Mutating a minibinder against a nuclear transport factor 2 family protein

The target was a nuclear transport factor 2 family protein from Ruegeria.

Target sequence: MFEKGATEMLFADALEKASSYAAAWSSNDPAQVAAHFAEDGAARLNSGKAIRGREAIASDYAAPFFRDFPGSSVLLHDFRLSGNHALFTGMLVGPGKRESSPVRLLGWEEWTLDDNGLIQLSLVWFDRDDHARQGGDTFS

Starting binder: QIKFSEVSELFWELFAILMRELGEKGGIKNYETFEKVFEKLEKYASKIKDYDDLEDFAEKVLKELQ

Computed backbone of the complex, before any changes:
């Protein structure tokens, strides 16, 4: 059926996007993260206000994480898709600012995807106390 | 191991409710707890048939995790 084929293509596109998103977070380049969002897309961190548009997502979402956790990577641990909704679960890992205390920060994003597989809205969740404990200070 | 799957609409609705509640309350502090949430969702999703059961189930799961 044509509908089944379209569903399988959307899932494959979404999975490729998830892998690419993890790679972007491992690149330490905020623009690569933002490019995964729709041009007018938004992210909300822990029920905070919307960070809207690729420029703001790069400067106000991605860049602060790269600054707080230099040299970090994001490991994709889980990805689930239902229609145009997805869950991306990742572990941010890296040396941290204190080389004897490596960072391991669990987080997830609940996505609403547009028709092109770009993130229209991401609800981002991470534990604020865990973030602060591991050397994060931008969102504490 | 990375887990990739499409999930049913029912599983997603329960999952979304639960994850938003856990995110807002700071309920998942480590990956072992996160994995147990997925295990419970996989076990129970096929047993819950209507909307009232989803909300009640999510509250029970949250209580068990806190």
């Amino acid at each position: 059926m044509f509908e089944k084929g379209a569903t399988e293509m959307l899932f494959a596109d979404a999975l490729e996007k998830a892998s690419s998103y993890a790679a972007a977070w491992s690149s330490n380049d905020p623009a690569q993260v933002a490019a995964h969002f729709a041009e007018d897309g938004a992210a909300r961190l822990n029920s905070g206000k919307a960070i809207r548009g690729r420029e703001a997502i790069a400067s106000d979402y991605a860049a602060p994480f790269f600054r707080d956790f230099p040299g970090s990577s994001v490991l994709l641990h889980d990805f689930r898709l239902s229609g145009n909704h997805a869950l991306f679960t990742g572990m941010l890992v890296g040396p941290g600012k204190r080389e004897s205390s490596p960072v391991r920060l669990l987080g997830w994003e609940e996505w609403t995807l547009d028709d092109n597989g770009l993130i229209q809205l991401s609800l981002v969740w991470f534990d604020r106390d865990d973030h602060a404990r591991q050397g994060g200070d931008t969102f504490s | 191991q990375i887990k990739f799957s499409e999930v049913s609409e029912l599983f997603w609705e329960l999952f979304a409710i639960l994850m938003r509640e856990l995110g807002e309350k700071g309920g998942i502090k480590n990956y072992e707890t996160f994995e147990k949430v997925f295990e419970k969702l996989e076990k129970y999703a096929s047993k819950i048939k209507d909307y009232d059961d989803l909300e009640d189930f999510a509250e029970k799961v949250l209580k068990e995790l806190q």

Every structure and every verdict on binding here came from computation, not measurement.

1. G23H replaced a glycine in the binder's first helix that only grazed target Trp108 and Trp125. As a result of G23H, predicted affinity roughly held. His23 lay against both tryptophans and hydrogen-bonded to target Asn46 and the backbone of target Phe126, but binder Glu24 lost its contact with Trp125. Gains and losses may have cancelled, and the starting design remained the running best.

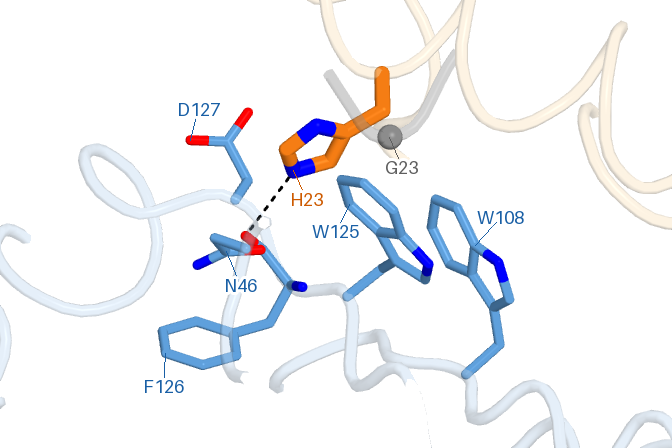
G23H is shown with target Asn46, Trp108, Trp125 and Phe126, with the old residue gray, the new one orange and target residues blue. Each close-up shows one of several predicted models, with close polar atoms joined by dashes; the text follows the consensus of the predictions, so the two can differ.

2. F15H changed a first-helix phenylalanine that rested on target Leu87. Carrying F15H, the binder was predicted to bind worse than the running best. The variant could not be placed reliably on the target, so its contacts were unknown. A smaller, more polar ring was probably a poorer partner for leucine.

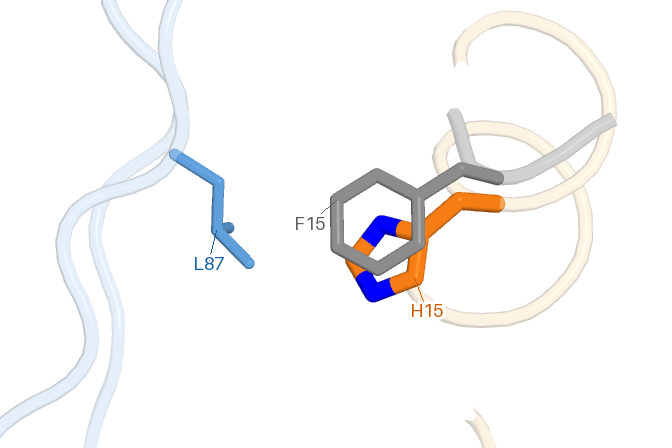
F15H is shown beside target Leu87, with the variant laid onto the earlier design's pose.

3. N30D altered a binder loop residue that lightly brushed target Leu106. With N30D, predicted binding went up, and the mutation was carried forward. Asp30 itself still hardly met the target, but its neighbors shifted. The backbone of binder Gly27 hydrogen-bonded to target Asp127, binder Lys29 met target Asp130, and binder Tyr31 traded packing against target Met91 and Leu106 for a hydrogen bond to target Asp78. The benefit may therefore have been indirect.

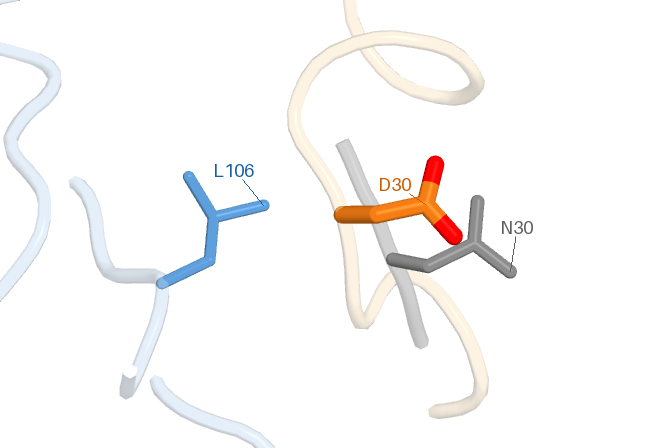
N30D is shown beside target Leu106.

4. S5Q lengthened a binder strand residue that paired its backbone with target Phe79 and Leu81 and hydrogen-bonded to target Arg80. After S5Q, computed affinity was about unchanged, and serine was kept. Glutamine made the same bonds, suggesting that either polar side chain could accompany this backbone pairing.

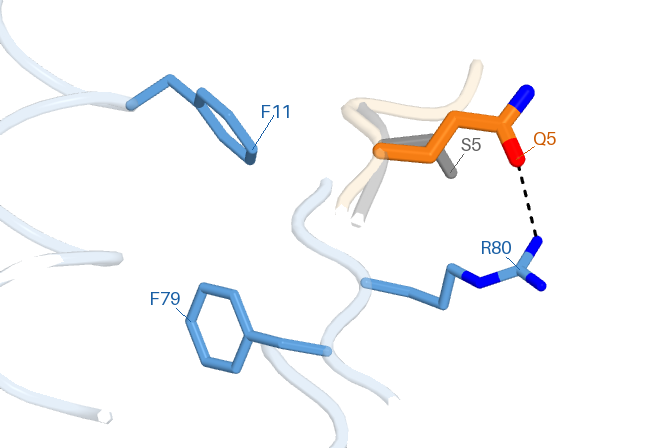
S5Q is shown with target Phe11, Phe79 and Arg80.

5. F4H changed the binder strand residue that nestled among target Phe11, Leu15, Leu76 and Phe79. Carrying F4H, the binder was expected to bind far worse than the running best. No dependable bound arrangement emerged. All four partners were hydrophobic, so histidine would likely have shed water from its ring nitrogens without finding hydrogen bonds in return.

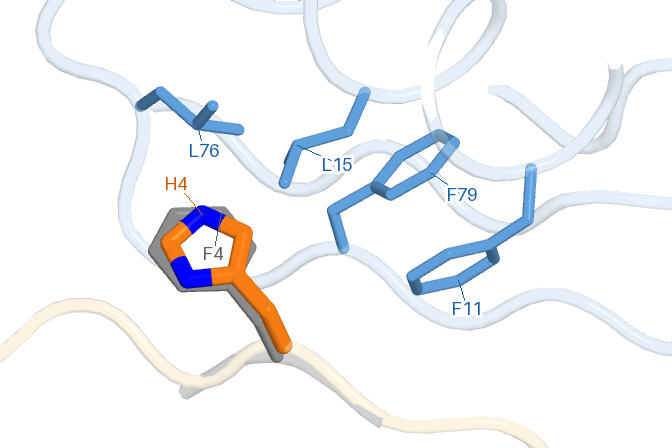
F4H is shown among target Phe11, Leu15, Leu76 and Phe79.

6. K3N replaced the lysine just before the binder's strand, whose backbone bonded to those of target His77 and Phe79. With K3N, modelled binding went down. Asn3 kept the Phe79 bond and leaned on target Arg80, but lost the bond to His77. That loss may have loosened the end of the strand pairing in this design.

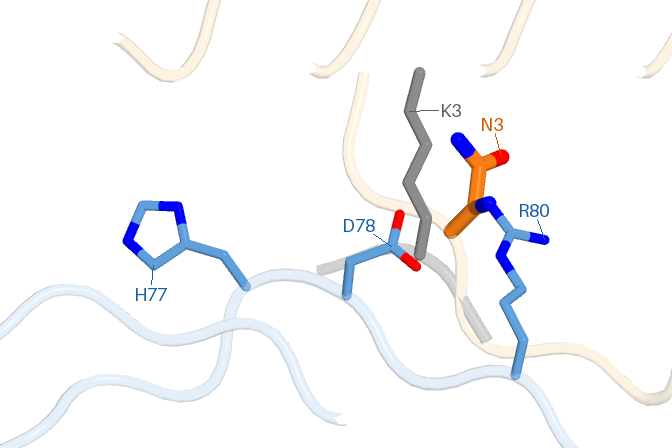
K3N is shown with target His77, Asp78 and Arg80.

7. I2E put an acid near the binder's amino terminus, where isoleucine had lain against target Leu76 and His77. As a result of I2E, predicted affinity increased, and the mutation joined N30D in the running best. Glu2 gave up that packing, but its backbone hydrogen-bonded to target Arg80, and binder Phe4 gained contact with target Asp78. The terminus seemed to have resettled, perhaps helped by attraction between the acid and the arginine.

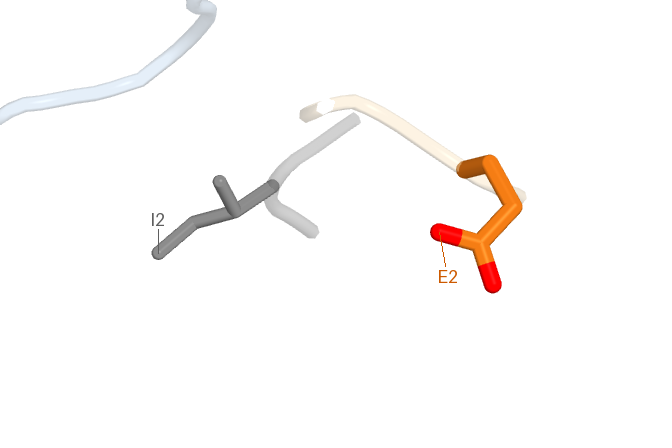
I2E is shown with the old binder laid onto the new pose and no target residue near enough to draw.

8. F15Y added a hydroxyl to the first-helix ring that sat on target Leu87. Carrying F15Y, the binder was predicted to bind worse than the running best. Tyr15 still reached Leu87, while in the binder's loop Gly27 lost its bond to target Asp127 and Lys29 left target Asp130 for a salt bridge with Asp127. Taken with F15H, this suggested that position 15 disfavored polar groups on its ring.

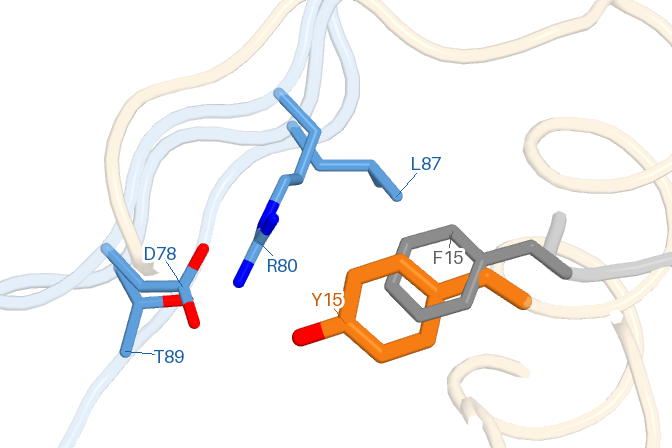
F15Y is shown with target Asp78, Arg80, Leu87 and Thr89.

9. F38A removed a ring in the binder's second helix that pressed against target Arg80. With F38A, computed binding went down sharply. Ala38 scarcely reached the arginine, and binder Ser5 lost its hydrogen bond to it. A methyl group probably left unfilled much of the space the ring had occupied.

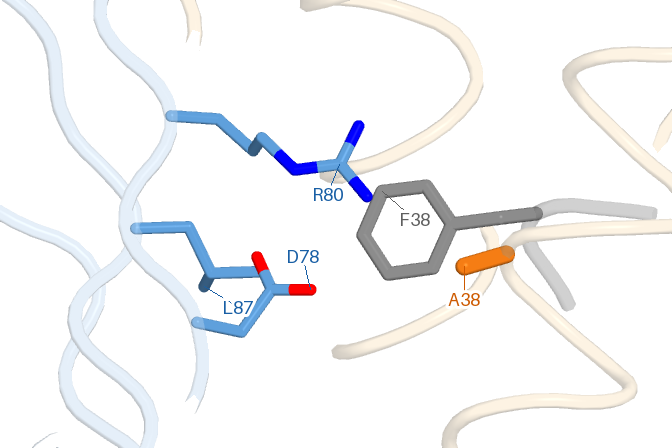
F38A is shown with target Asp78, Arg80 and Leu87.

10. E6Q neutralized a binder strand glutamate that touched target Phe11. As a result of E6Q, predicted affinity decreased. Gln6 kept that contact and added target Leu81, and binder Lys29 gained a salt bridge to target Asp127. These contacts did not explain the decline, though the lost charge might have mattered.

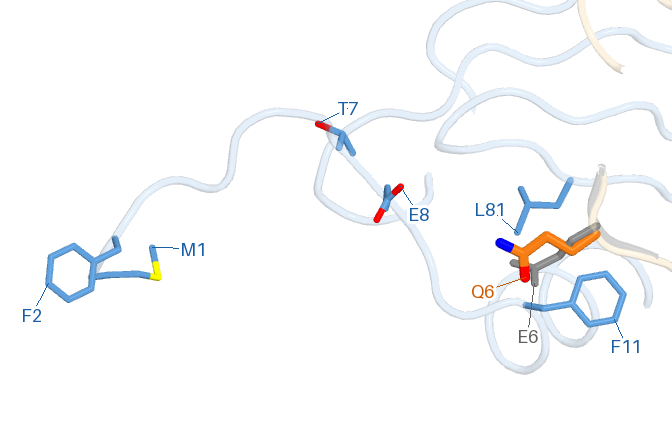
E6Q is shown with nearby target residues, including Glu8, Phe11 and Leu81.

11. F34L exchanged a second-helix ring that met target Asp78, Thr89 and Trp108 for a branched side chain. Carrying F34L, the binder was expected to bind better than the running best, and it took that place, retaining I2E/N30D. Leu34 settled against target Leu106 and Trp108. Binder Phe15 gained contact with target Arg80 and binder Met19 with target Leu87, although some contacts lapsed, including the hydrogen bond from binder Ser5 to Arg80. The smaller hydrophobic residue may have let both helices fit the target's sheet more snugly.

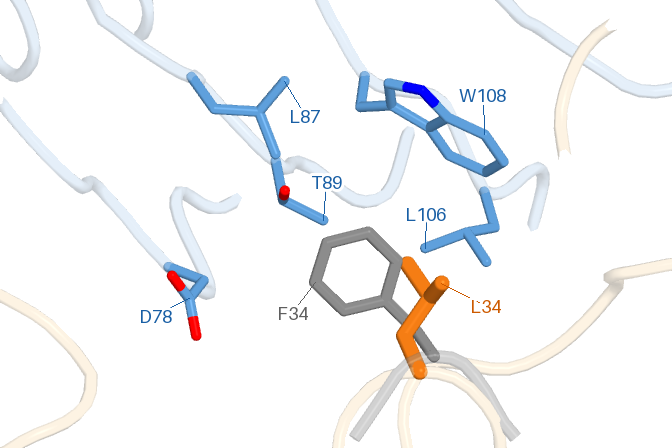
F34L is shown with target Asp78, Leu87, Thr89, Leu106 and Trp108.

12. R20W replaced the first-helix arginine that formed a salt bridge with target Glu110. With R20W, modelled binding fell steeply. Trp20 lay against target Trp125, and binder Phe38 gained contact with target Leu87. The added packing apparently could not make up for depriving Glu110 of its positive partner.

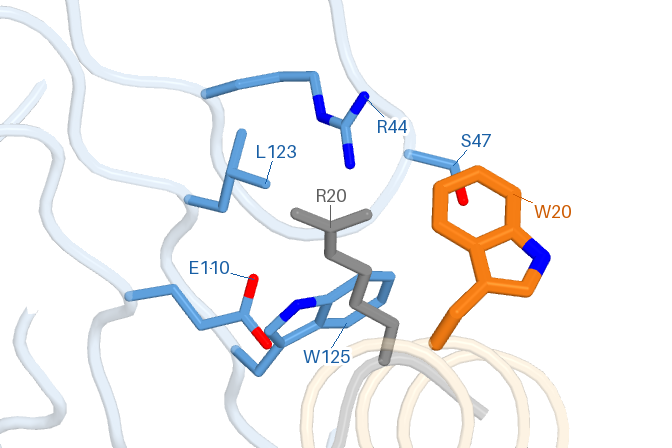
R20W is shown with target Arg44, Ser47, Glu110, Leu123 and Trp125.

13. F15H was made in the I2E/N30D/F34L binder, where Phe15 touched both Arg80 and Leu87 of the target. As a result of F15H, predicted affinity decreased. His15 kept only the Leu87 contact. The backbone of binder Met19 gained a hydrogen bond to target Trp108, while binder Glu24 lost one to target Ser47. Once more, a wholly nonpolar ring seemed the better match for this site.

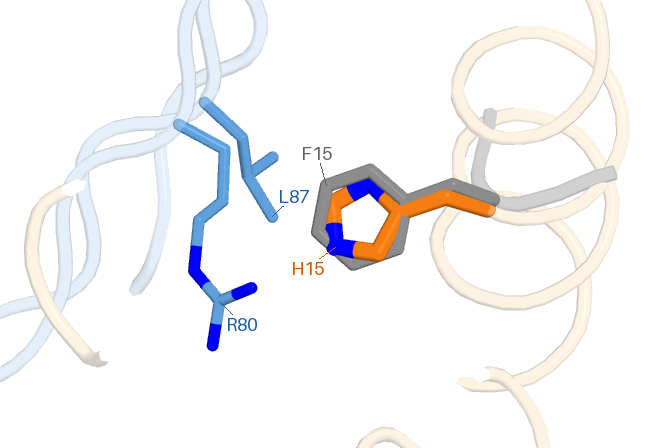
F15H is shown with target Arg80 and Leu87.

14. K3N was made in that same running best, where the backbone of binder Lys3 bonded to target Phe79 and Arg80. Carrying K3N, the binder was predicted to bind much like the running best, and lysine stayed. Asn3 retained the Phe79 pairing, touched target Asp78 and hydrogen-bonded to the backbone of target His77, while binder Ser5 regained its bond to Arg80. Unlike in variant 6, a His77 bond was gained rather than lost, which may explain the difference.

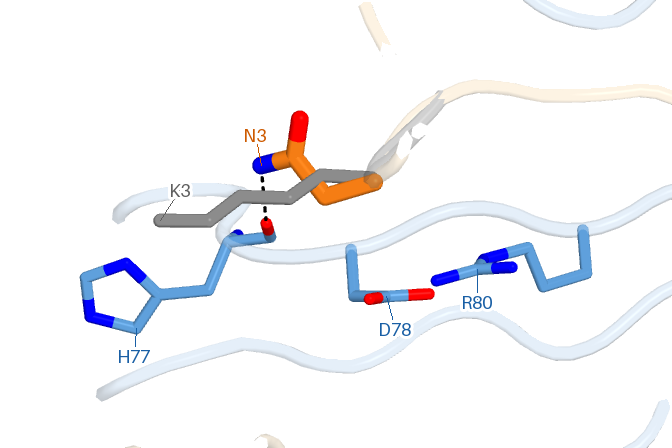
K3N is shown beside target His77, Asp78 and Arg80.

15. D30N restored the original asparagine to the binder loop position that skimmed target Leu106. With D30N, computed binding stayed about level, and aspartate was kept. Asn30 was just as peripheral. The advantage seen in variant 3 thus appeared to depend on the rest of the binder, which had since changed at positions 2 and 34.

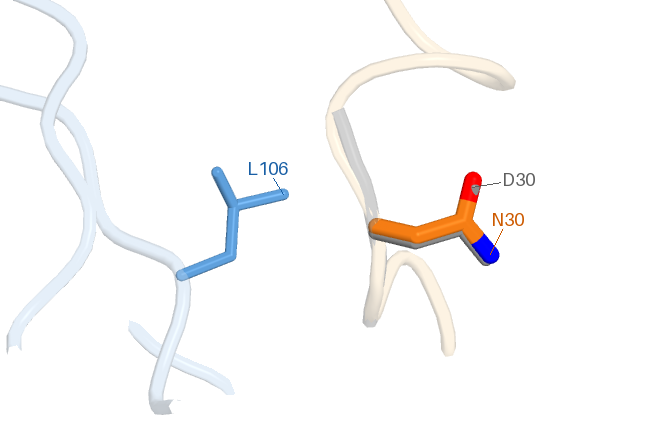
D30N is shown beside target Leu106.

16. E2Y replaced the glutamate near the binder's amino terminus whose backbone bonded to target Arg80. As a result of E2Y, predicted affinity decreased greatly. Tyr2 lost that bond and made only glancing contact with target His77 and Asp78. Since isoleucine had also fared worse than glutamate, the terminus seemed to gain more from an acid, or the conformation it encouraged, than from bulk.

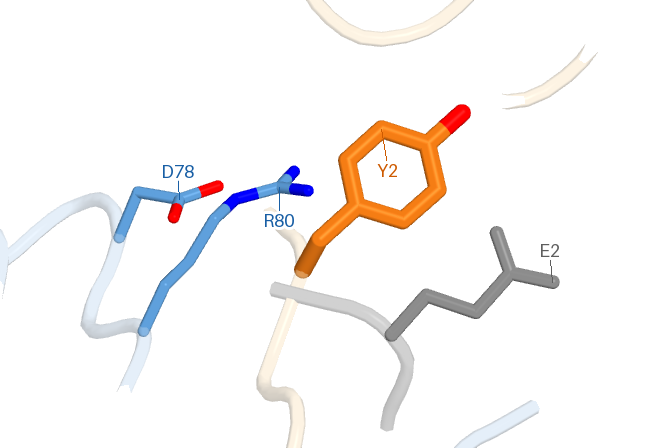
E2Y is shown with target Asp78 and Arg80.

17. R20M swapped the first-helix arginine paired with target Glu110 for a flexible, uncharged side chain. Carrying R20M, the binder was expected to bind far worse than the running best. Met20 found no lasting partner, and binder Ile28 came away from target Trp108. Two very different neutral residues had now fared poorly here, pointing to the salt bridge as the important feature.

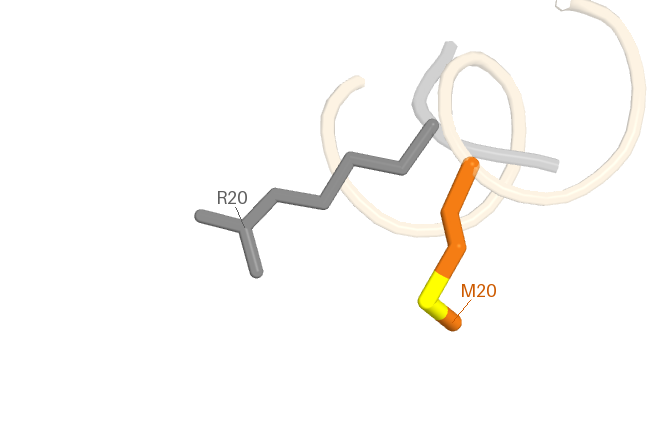
R20M is shown with the old binder laid onto the new pose and no target residue close enough to draw.

18. F38R put a positive charge in the binder's second helix, where the phenylalanine now rested on target Asp78. With F38R, predicted binding dropped a long way. The variant had no trustworthy placement on the target. Although Asp78 offered an opposite charge, nearby target Arg80 may have repelled the arginine, and, as with alanine, the packing of a large nonpolar ring was probably missed.

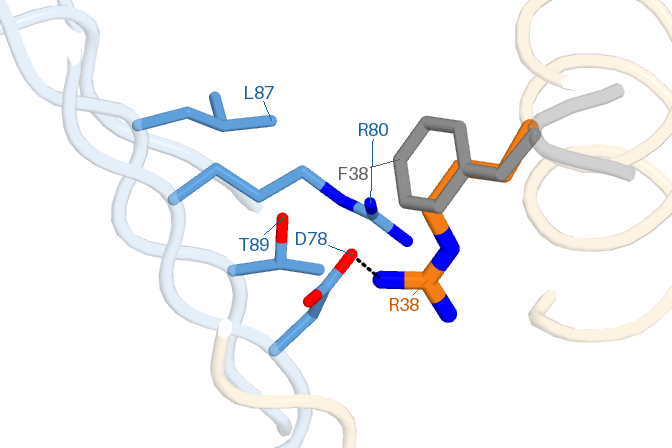
F38R is shown with target Asp78, Arg80, Leu87 and Thr89.

19. K3M removed the charge from binder Lys3, whose backbone bonded to target Phe79 and Arg80. After K3M, modelled affinity roughly held, and the running best stood. Met3 preserved both bonds and added contact with target Asp78. In this background, the position appeared to work mainly through its backbone.

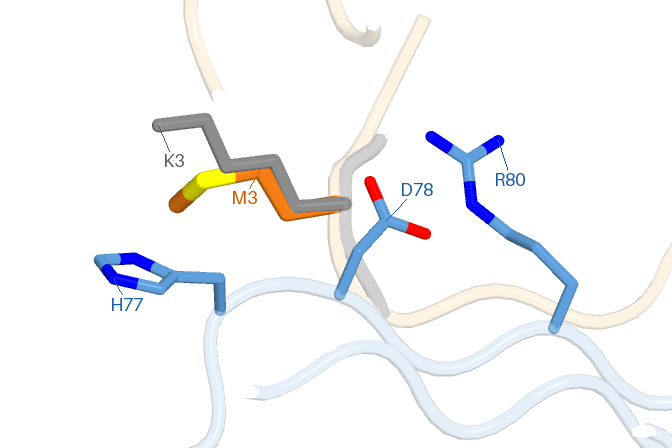
K3M is shown with target His77, Asp78 and Arg80.

The best design overall carried I2E/N30D/F34L. It was predicted to bind far better than the starting binder, and its interface was modelled with confidence.

Final binder: QEKFSEVSELFWELFAILMRELGEKGGIKDYETLEKVFEKLEKYASKIKDYDDLEDFAEKVLKELQ

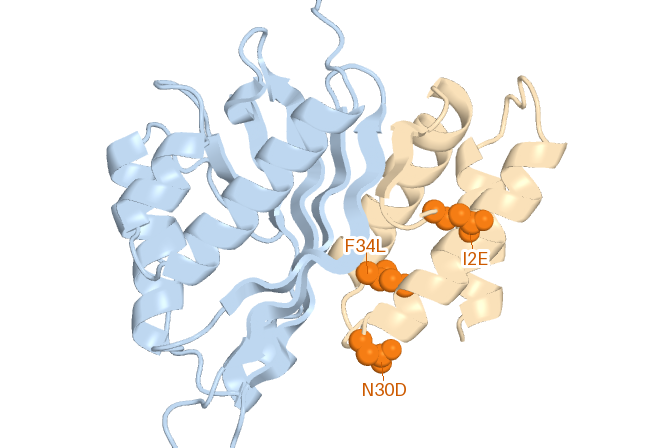
The whole final complex is shown with the target pale blue, the binder pale orange and the I2E/N30D/F34L side chains as orange spheres.

The predictions favored a binder that paired the backbone of residues 3, 5 and 7 with target Phe79 and Leu81 and laid two helices across the target's sheet. They favored nonpolar rings at three binder positions: Phe4 against target Leu15, Leu76 and Phe79, Phe15 against target Leu87, and Phe38 near target Asp78 and Arg80. At binder position 34, facing target Leu106 and Trp108, leucine was preferred to phenylalanine. Binder Trp12, Met19 and Tyr31 also lay in the interface, and binder Glu42 formed a salt bridge with target Arg80, but none of these was mutated.

Among the binder's charged residues, the predictions favored Arg20 opposite target Glu110, and glutamate at positions 2 and 6, though for less certain reasons. Binder positions 5 and 23 each tolerated the one substitution tried, while preferences at 3 and 30 depended on the surrounding sequence. The changes to avoid, by these predictions, were more polar rings at 4 or 15, a tiny or positive residue at 38, and loss of charge at 2, 6 or 20, even where the replacement made new contacts.